User: The target is a DUF2110 family protein from a Nitrososphaeria archaeon: MLVIWVPGEKHDKVLSRILSDDLASRASVISRDAKLLTGREGYYIRVMGTEEQETRAKELVGEDGRVVTGAELEEVVKALKEEDERSLSGMGLLFGGG

The starting nanobody, numbered sequentially along its chain, is: QVQLQESGGGLVQPGGSLRLSCAASGRTSGTIATSWFRQAPGKEREFVAVALWSSGSAFYADSVQGRFTVSRDDAKNTVYLQMNSLKPEDTAVYYCAIEIEIGALGSIRYWGQGTQVTVSS

Predicted structure:
Amino acid sequence: MLVIWVPGEKHDKVLSRILSDDLASRASVISRDAKLLTGREGYYIRVMGTEEQETRAKELVGEDGRVVTGAELEEVVKALKEEDERSLSGMGLLFGGG
Amino acid sequence: QVQLQESGGGLVQPGGSLRLSCAASGRTSGTIATSWFRQAPGKEREFVAVALWSSGSAFYADSVQGRFTVSRDDAKNTVYLQMNSLKPEDTAVYYCAIEIEIGALGSIRYWGQGTQVTVSS
């Protein structure tokens, strides 16, 4: 799994490079406003695929972003997991009468 | 599930124009991008254009930059590829694709069936 942080002004450029590349675009790609996950400015792009696909995506980022590691990575992964749990819980609305 | 249907392909002379359409049906919430790819006989499929959903930004392969333009009509749930100044090397089957996010599990790419574009004198 690869997590990239990009400044807001670089987000579309980096995302388009990944989605346009023959190898990297075969990976699963999601993007999130960093404020929503960690309170930081910018965006996170998560690439999940083979080692080759993730390495290619990292090359395509170049100097327009940074690889997320350590405690920040754990924070992002936790926030994404919590997001999925809320989505599954929301499908079974018990009070709301829905 | 999402279904994509391309249309607008055909035979055109060099220097001519065509407008391709990609109509999406089904659940399109979570769309990240809509893209165009093409495949000529005996060649690998190659990128043509991508339109990012949230910003509306578009990006193009070098070989089509300045000649092709993507646009969309949200009311019709349709994306267009305007192809101008067509050349014989643009001859290919053109495919649209949509990238849809499914939460933090990842994304899924759906493909259309393709539409033939032939540029020949």
């Amino acid at each position: 799994m690869l997590v990239i942080w990009v400044p807001g002004e670089k987000h579309d450029k980096v995302l388009s490079r990944i989605l346009s590349d023959d190898l990297a675009s075969r990976a699963s790609v999601i993007s999130r406003d960093a404020k929503l996950l960690t309170g930081r400015e910018g965006y996170y792009i998560r690439v999940m695929g083979t080692e080759e696909q993730e390495t290619r995506a990292k090359e395509l980022v170049g100097e327009d972003g940074r690889v997320v590691t350590g405690a920040e990575l754990e924070e992002v992964v936790k926030a994404l997991k919590e997001e999925d749990e809320r989505s599954l819980s929301g499908m079974g609305l018990l009070f709301g009468g829905g | 599930q999402v279904q994509l249907q391309e249309s607008g392909g055909g035979l055109v002379q060099p220097g001519g124009s065509l407008r391709l359409s990609c109509a999406a049906s089904g659940r399109t919430s979570g769309t990240i991008a809509t893209s165009w790819f093409r495949q000529a006989p005996g060649k690998e499929r190659e990128f043509v254009a991508v339109a990012l959903w949230s910003s509306g930004s578009a990006f193009y392969a070098d070989s089509v930059q300045g000649r092709f333009t993507v646009s969309r009509d949200d009311a019709k749930n349709t994306v267009y590829l305007q192809m101008n100044s067509l050349k014989p090397e643009d001859t290919a089957v053109y495919y649209c694709a949509i990238e849809i996010e499914i939460g933090a599990l990842g994304s899924i790419r759906y493909w259309g069936q393709g539409t033939q574009v032939t540029v020949s004198s």

Model: None of these binders has been made or tested, so all structures and binding effects are predictions.

User: Binder Phe59 in CDR2 rests against target Asp12, Lys13 and Ser16, while Gly106 in CDR3 grazes target Ser28, Ile30 and Arg46. Is p.Phe59Leu with p.Gly106Glu likely to gain or lose affinity?

Model: Likely to lose a great deal. The variant has no reliable placement on the target. Glutamate may not fit where glycine lies against the target's strands, though either substitution could be responsible.

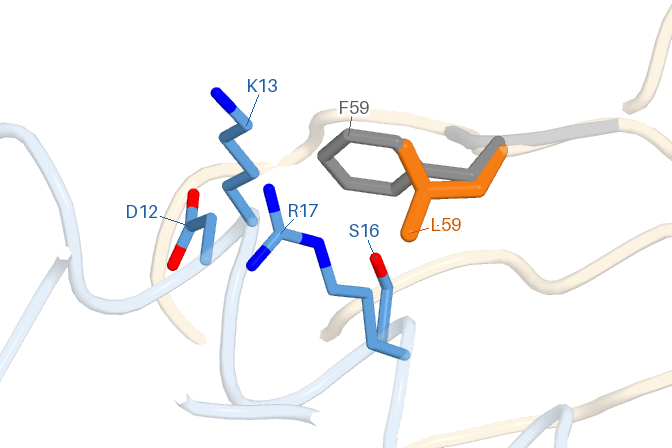
The p.Phe59Leu variant is laid onto the earlier pose, with the old side chain gray, the new one orange and target Asp12, Lys13 and Ser16 blue. Each close-up shows one of several predicted models, with close polar atoms joined by dashes; the text goes by what most predictions agree on, which may be fewer bonds.

User: Binder Glu101 touches target Ile30 and forms a salt bridge with Arg32; binder Ser107 hydrogen-bonds to target Ser28 and Val29. True or false: with p.Glu101Gly and p.Ser107Asp, predicted binding falls below the running best.

Model: True, far below. No dependable complex emerges. Glycine cannot keep the salt bridge, and aspartate may be a poor replacement for the hydroxyl that bonds to the target's backbone.

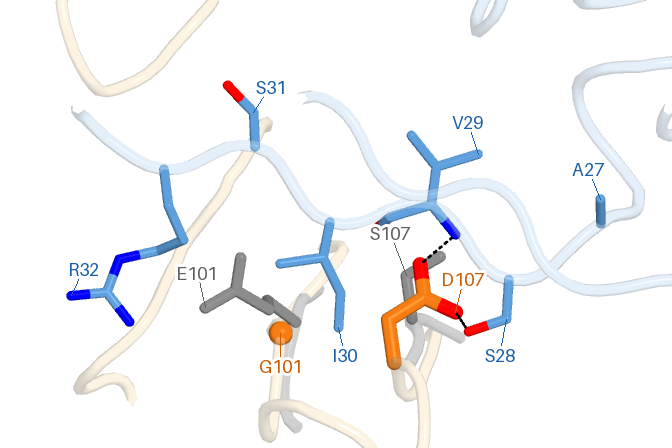
Substitutions p.Ser107Asp and p.Glu101Gly appear beside target Ala27 through Arg32.

User: Binder Ala104 touches target Leu80, and its backbone bonds to target Arg46 and Asp84. What's the likely effect of p.Ala104His plus p.Ser107Asp at the strand-binding serine?

Model: Likely a large loss in binding, with the docking left uncertain. Binder Asp107 recurs, which makes it a suspect, but histidine could also crowd the target's helix.

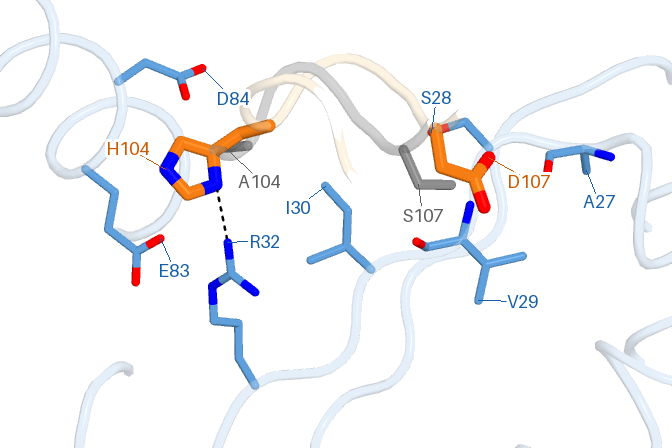
Substitutions p.Ala104His and p.Ser107Asp are shown with target Ser28, Val29 and Asp84.

User: Is p.Glu101Gln with p.Ala104Leu likely to hurt, given that the old residues meet target Arg32 and Leu80, respectively?

Model: Yes, it likely hurts badly. The new contacts cannot be assigned with confidence. Glutamine keeps glutamate's shape without its charge, so the salt bridge may matter, although leucine's bulk is another possible cause.

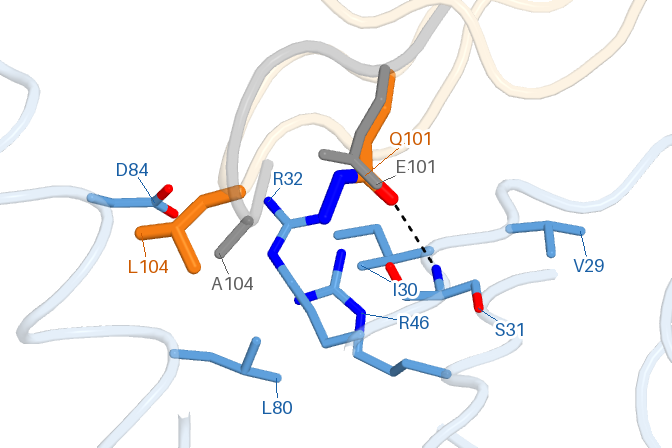
Substitutions p.Ala104Leu and p.Glu101Gln appear with target Arg32, Arg46 and Leu80.

User: Binder Phe59 covers the target helix around Ser16, and binder Gly103 skims target Ile30, Arg32 and Asp84. Is predicted binding better after p.Phe59Gln and p.Gly103Ile, or not?

Model: Not. It's predicted to be far worse, with no settled binding mode. Branched isoleucine may obstruct a turn that glycine allows, and glutamine offers the helix less nonpolar surface.

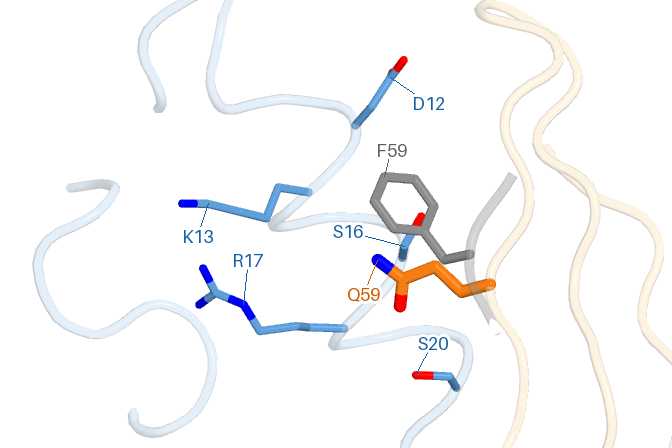
Substitution p.Phe59Gln is shown with target Asp12, Lys13 and Ser16.

User: Binder Ser54 and Ala58 in CDR2 make no lasting target contact. Choose one label for p.Ser54Glu with p.Ala58Thr: beneficial, detrimental, or neutral.

Model: Beneficial, and strongly so in the prediction, making this the running best. Neither new residue touches the target consistently, so their contacts do not explain the gain.

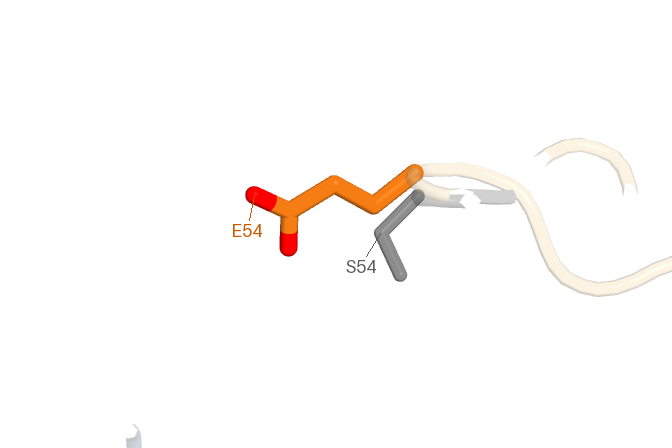
Substitution p.Ser54Glu is shown with no target residue close enough to draw.

User: Binder Phe59 still meets target Asp12, Lys13 and Ser16, and binder Ala104 meets target Arg46, Leu80 and Asp84. Assess whether p.Phe59Tyr with p.Ala104Trp is likely to gain or lose affinity.

Model: Likely to lose affinity. Tyrosine adds a hydrogen bond to the target's Lys13 backbone. Tryptophan lies against target Leu80, Lys81 and Asp84 but gives up the backbone bond to Asp84. Binder Gly103 loses its bond to target Arg32, while binder Leu105 trades packing against target Asp84 for a bond to Ser28. The large ring may displace the loop.

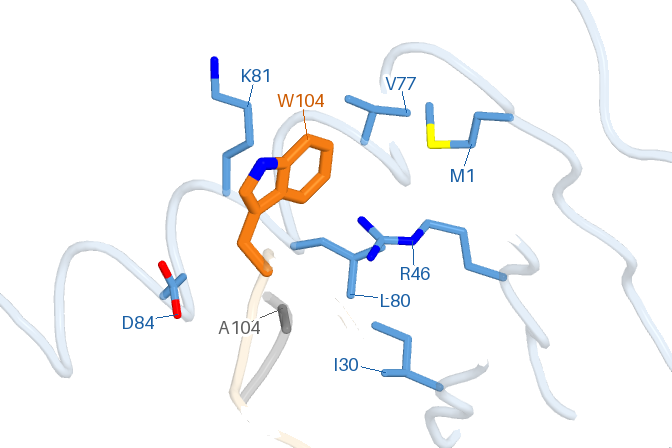
Substitution p.Ala104Trp appears among target Arg46, Leu80, Lys81 and Asp84.

User: Binder Glu99 touches target Leu19; binder Leu105 leans on target Asp84 and bonds through its backbone to Arg46 and Asp84. True or false: p.Glu99Arg with p.Leu105Phe weakens predicted binding.

Model: False; it is predicted to bind far better, and both join the running best. Arginine touches target Leu19 and Val29 and hydrogen-bonds to the backbone of Ser25 and Ala27, while phenylalanine keeps leucine's contacts. Arginine's long reach and ability to donate bonds to carbonyls plausibly help, though its contribution is not isolated.

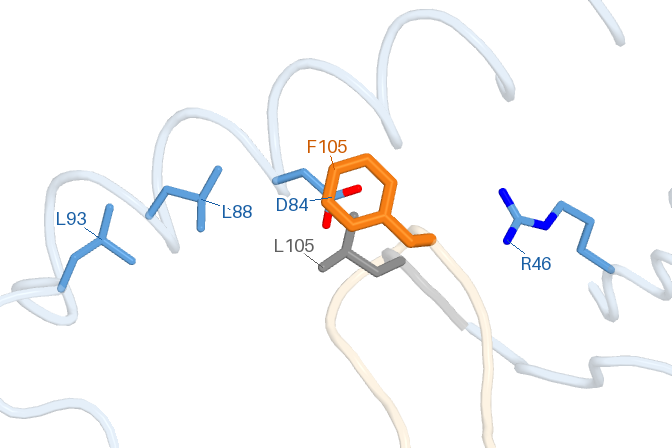
Substitution p.Leu105Phe is shown with target Arg46, Asp84, Leu88 and Leu93.

User: Binder Leu52 nestles against target Asp12 and Leu15, and binder Gly103 lightly contacts target Ile30, Arg32 and Asp84. What's the likely effect of p.Leu52Tyr with p.Gly103Ala?

Model: Likely a steep loss in binding. The nanobody finds no convincing position. Both substitutions add bulk where space may be tight.

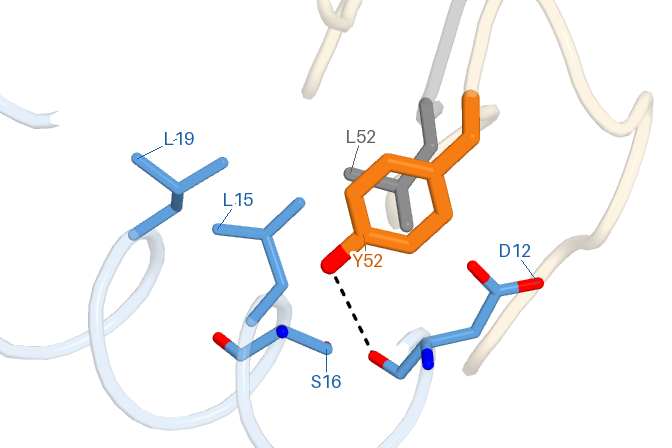
Substitution p.Leu52Tyr appears beside target Asp12, Leu15, Ser16 and Leu19.

User: Could you tell me whether p.Leu52Tyr, at that same helix contact, is likely to hurt alongside p.Phe105Leu, which removes the ring resting on target Asp84?

Model: Yes, it likely hurts greatly, leaving no trustworthy arrangement. Binder Leu105 docks in earlier designs, so suspicion falls on Tyr52, which may be too large for its place on the helix.

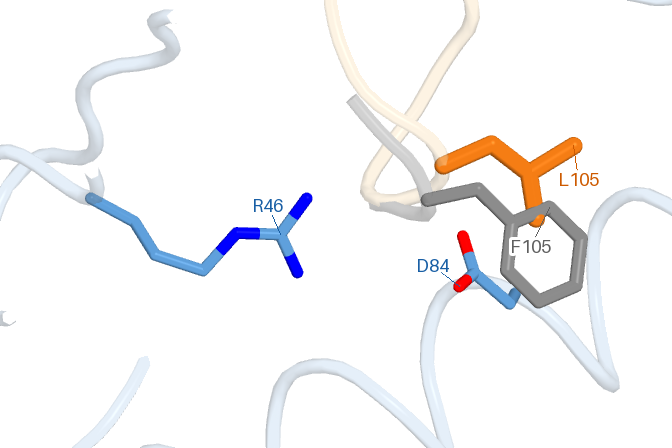
Substitution p.Phe105Leu is shown with target Arg46 and Asp84.

User: Binder Phe59 spans target Asp12, Lys13 and Ser16, and binder Phe105 engages target Arg46 and Asp84. Is predicted binding better after p.Phe59Leu and p.Phe105Lys, or not?

Model: Better, yes, by prediction, and both enter the running best. Lysine keeps the backbone bond to target Arg46 and forms a salt bridge with Asp84, a plausible source of the gain. Leucine touches only target Ser16, which binder Val50 now also reaches. Its acceptance here points toward binder Glu106 as the first round's problem, although the backgrounds differ.

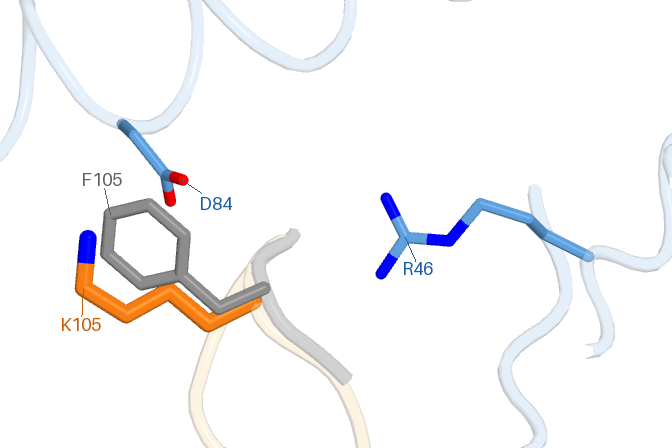
Substitution p.Phe105Lys appears with target Arg46 and Asp84.

User: Binder Ser57 touches target Asp12, and the binder's Gly103 backbone bonds to target Arg32. Choose one label for p.Ser57Arg with p.Gly103Ser: beneficial, detrimental, or neutral.

Model: Detrimental, as modelled. Arginine contacts target Asp12 and Lys13 without forming a salt bridge, and the new serine bonds to target Asp84 instead of Arg32. Losing glycine's backbone geometry, or placing a positive charge near lysine, may outweigh the added contacts.

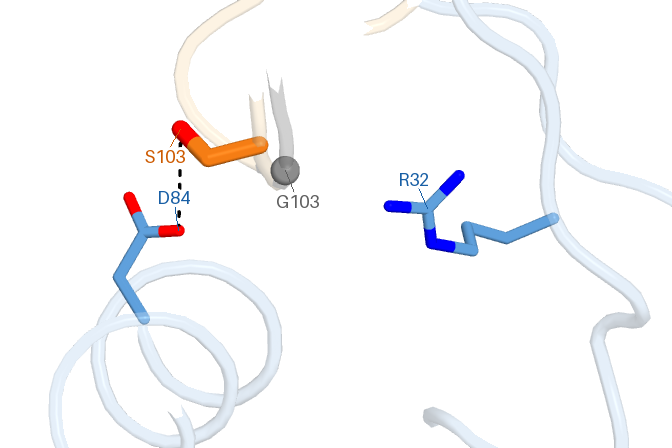
Substitution p.Gly103Ser is shown with target Arg32 and Asp84.

User: Binder Lys105 holds target Arg46 and Asp84, while binder Ser107 bonds to target Ser28 and Val29. Is p.Lys105Gly with p.Ser107Trp likely to gain or lose affinity?

Model: Likely to lose it heavily. The binder shifts, with tryptophan settling against target Arg26 and Ser28 and glycine only brushing the surface. The salt bridges to target Asp84 and Arg32 both vanish, probably costing more than the new packing returns.

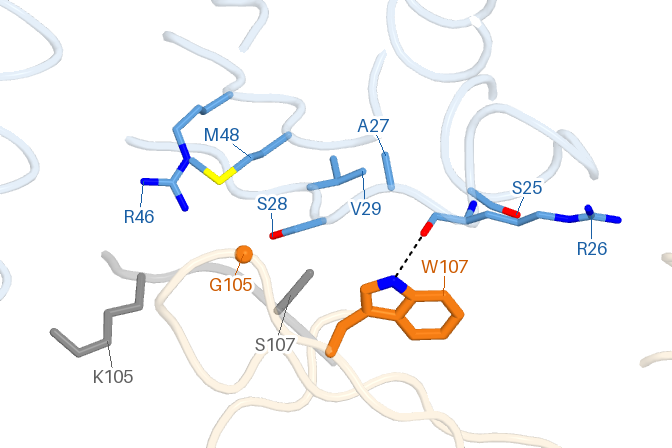
Substitutions p.Ser107Trp and p.Lys105Gly appear with target Arg26, Ser28, Arg46 and Met48.

User: Binder Arg99 reaches target Leu19, Ser25 and Ala27, and binder Lys105 pairs with target Asp84. True or false: with p.Arg99Glu and p.Lys105Leu, expected binding no longer matches the running best.

Model: True, it is expected to bind far less well. Glutamate still touches target Leu19 and leucine touches Asp84, but arginine's hydrogen bonds and lysine's salt bridge are gone. Packing alone seems a poor substitute.

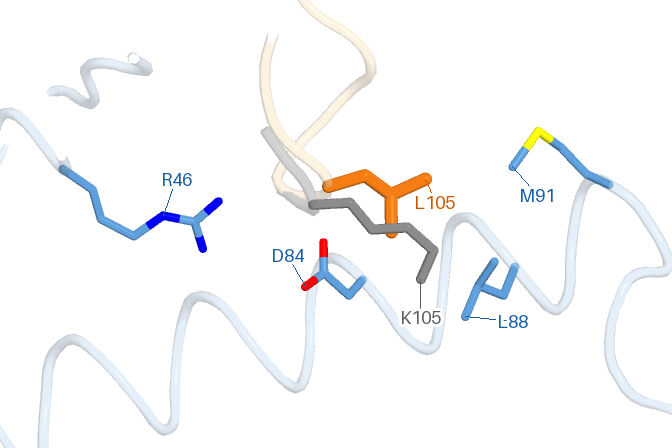
Substitution p.Lys105Leu is shown with target Arg46, Asp84, Leu88 and Met91.

User: Binder Leu52 contacts target Asp12 and Leu15; binder Ala104 sits against target Leu80 and Glu83. What's the likely effect of p.Leu52Arg with p.Ala104Asp?

Model: Likely a major loss in binding, with no well-defined complex. Both put charge into packing positions, and aspartate may be repelled by target Glu83 and Asp84.

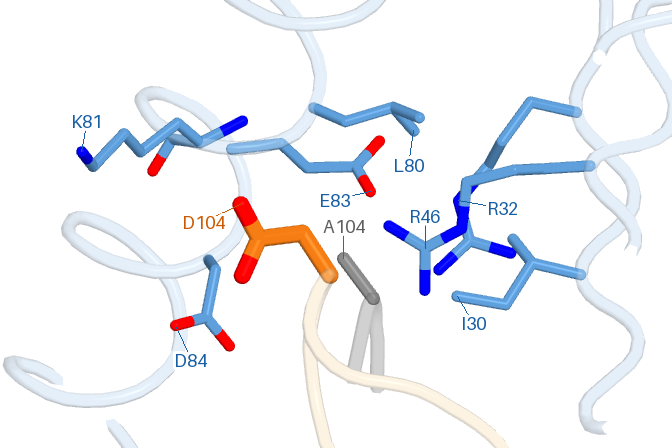
Substitution p.Ala104Asp appears near target Leu80, Glu83 and Asp84.

User: Binder Glu101 pairs with target Arg32 but lies near the like-charged Glu83; binder Arg109 touches and hydrogen-bonds to target Ser25. Is p.Glu101Trp with p.Arg109His likely to hurt?

Model: Yes, it likely hurts severely, and the interface becomes uncertain. Any relief from repulsion comes at the price of the salt bridge, and histidine may be too short to reach target Ser25.

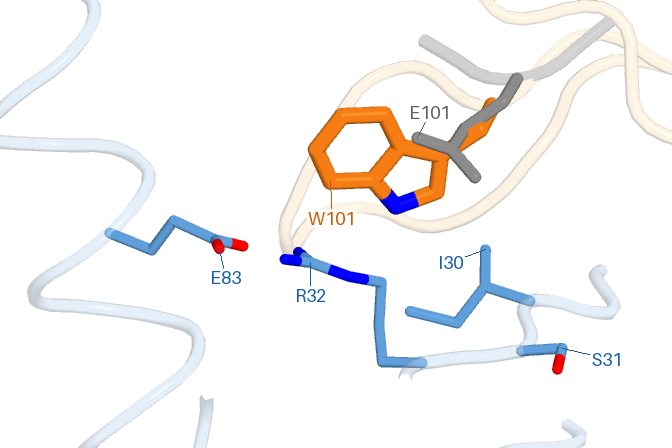
Substitution p.Glu101Trp is shown with target Ile30, Arg32 and Glu83.

User: Binder Leu59 and Arg109 contact target Ser16 and Ser25, respectively. Is predicted binding better after p.Leu59Asp and p.Arg109Gly, or not?

Model: Not. It's computed to be much worse, without a credible docking. Aspartate probably packs poorly against the helix, and glycine has no side chain to replace arginine's.

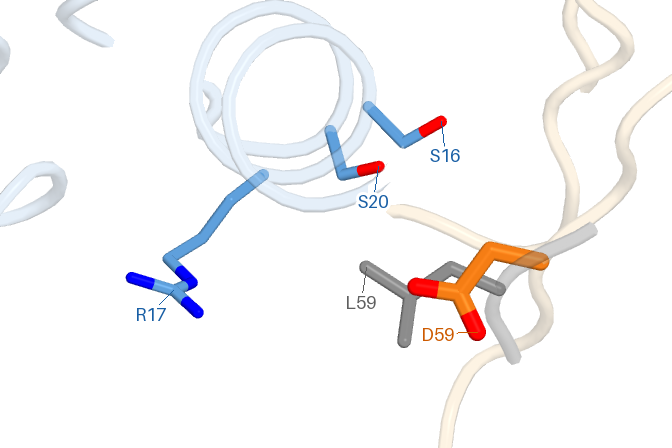
Substitution p.Leu59Asp appears beside target Ser16, Arg17 and Ser20.

User: Binder Ser107 bonds to target Ser28 and Val29, and binder Arg109 to target Ser25. Choose one label for p.Ser107Phe with p.Arg109Asp: beneficial, detrimental, or neutral.

Model: Detrimental, by a wide predicted margin. The binder cannot be placed reliably. Phenylalanine lacks the strand-binding hydroxyl, and aspartate is shorter than arginine and opposite in charge, so either could unseat CDR3.

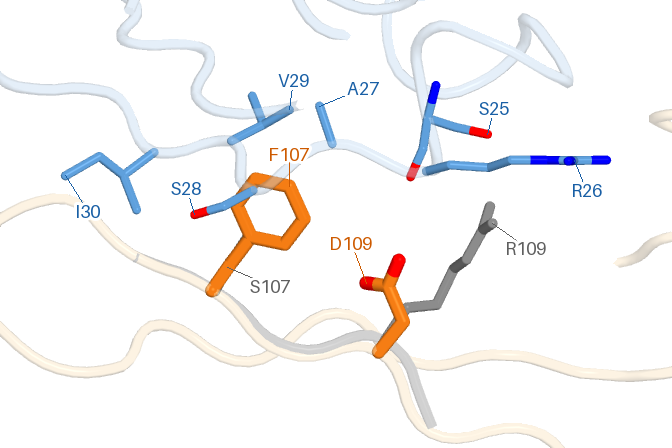
The variant with p.Ser107Phe and p.Arg109Asp is laid onto the earlier pose beside target Ser25 through Ile30.

User: Which design comes out best overall?

Model: The one from round eleven, predicted to bind far better than the start, with a confidently modelled interface. It carries p.Ser54Glu, p.Ala58Thr, p.Phe59Leu, p.Glu99Arg and p.Leu105Lys: QVQLQESGGGLVQPGGSLRLSCAASGRTSGTIATSWFRQAPGKEREFVAVALWESGSTLYADSVQGRFTVSRDDAKNTVYLQMNSLKPEDTAVYYCAIRIEIGAKGSIRYWGQGTQVTVSS

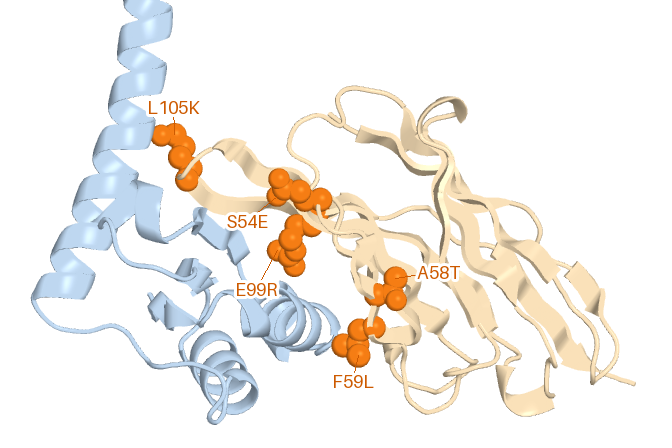
The final complex shows the target in pale blue and the binder in pale orange, with side chains that differ from the start as orange spheres.

User: What does this target want from a binder?

Model: The predictions favor a CDR3 that matches the target's charges and exposed backbone. Binder Glu101 and Lys105 pair with target Arg32 and Asp84, binder Arg99 and Arg109 donate hydrogen bonds around target Ser25, and small binder residues Gly103, Ala104 and Ser107 let the loop's backbone bond directly to the target.

Against the target helix from Asp12 to Ser20, they favor nonpolar packing from binder Phe47, Val50, Leu52 and Leu59, with Ser55 bonding to target Asp12. Binder Glu54 and Thr58 are favored together, for reasons that remain unclear.

They disfavor variants that enlarge binder positions 52, 103, 104, 106 or 107, remove the charge at 101, or replace Arg109. Because the substitutions come in pairs, each single-position preference remains an inference.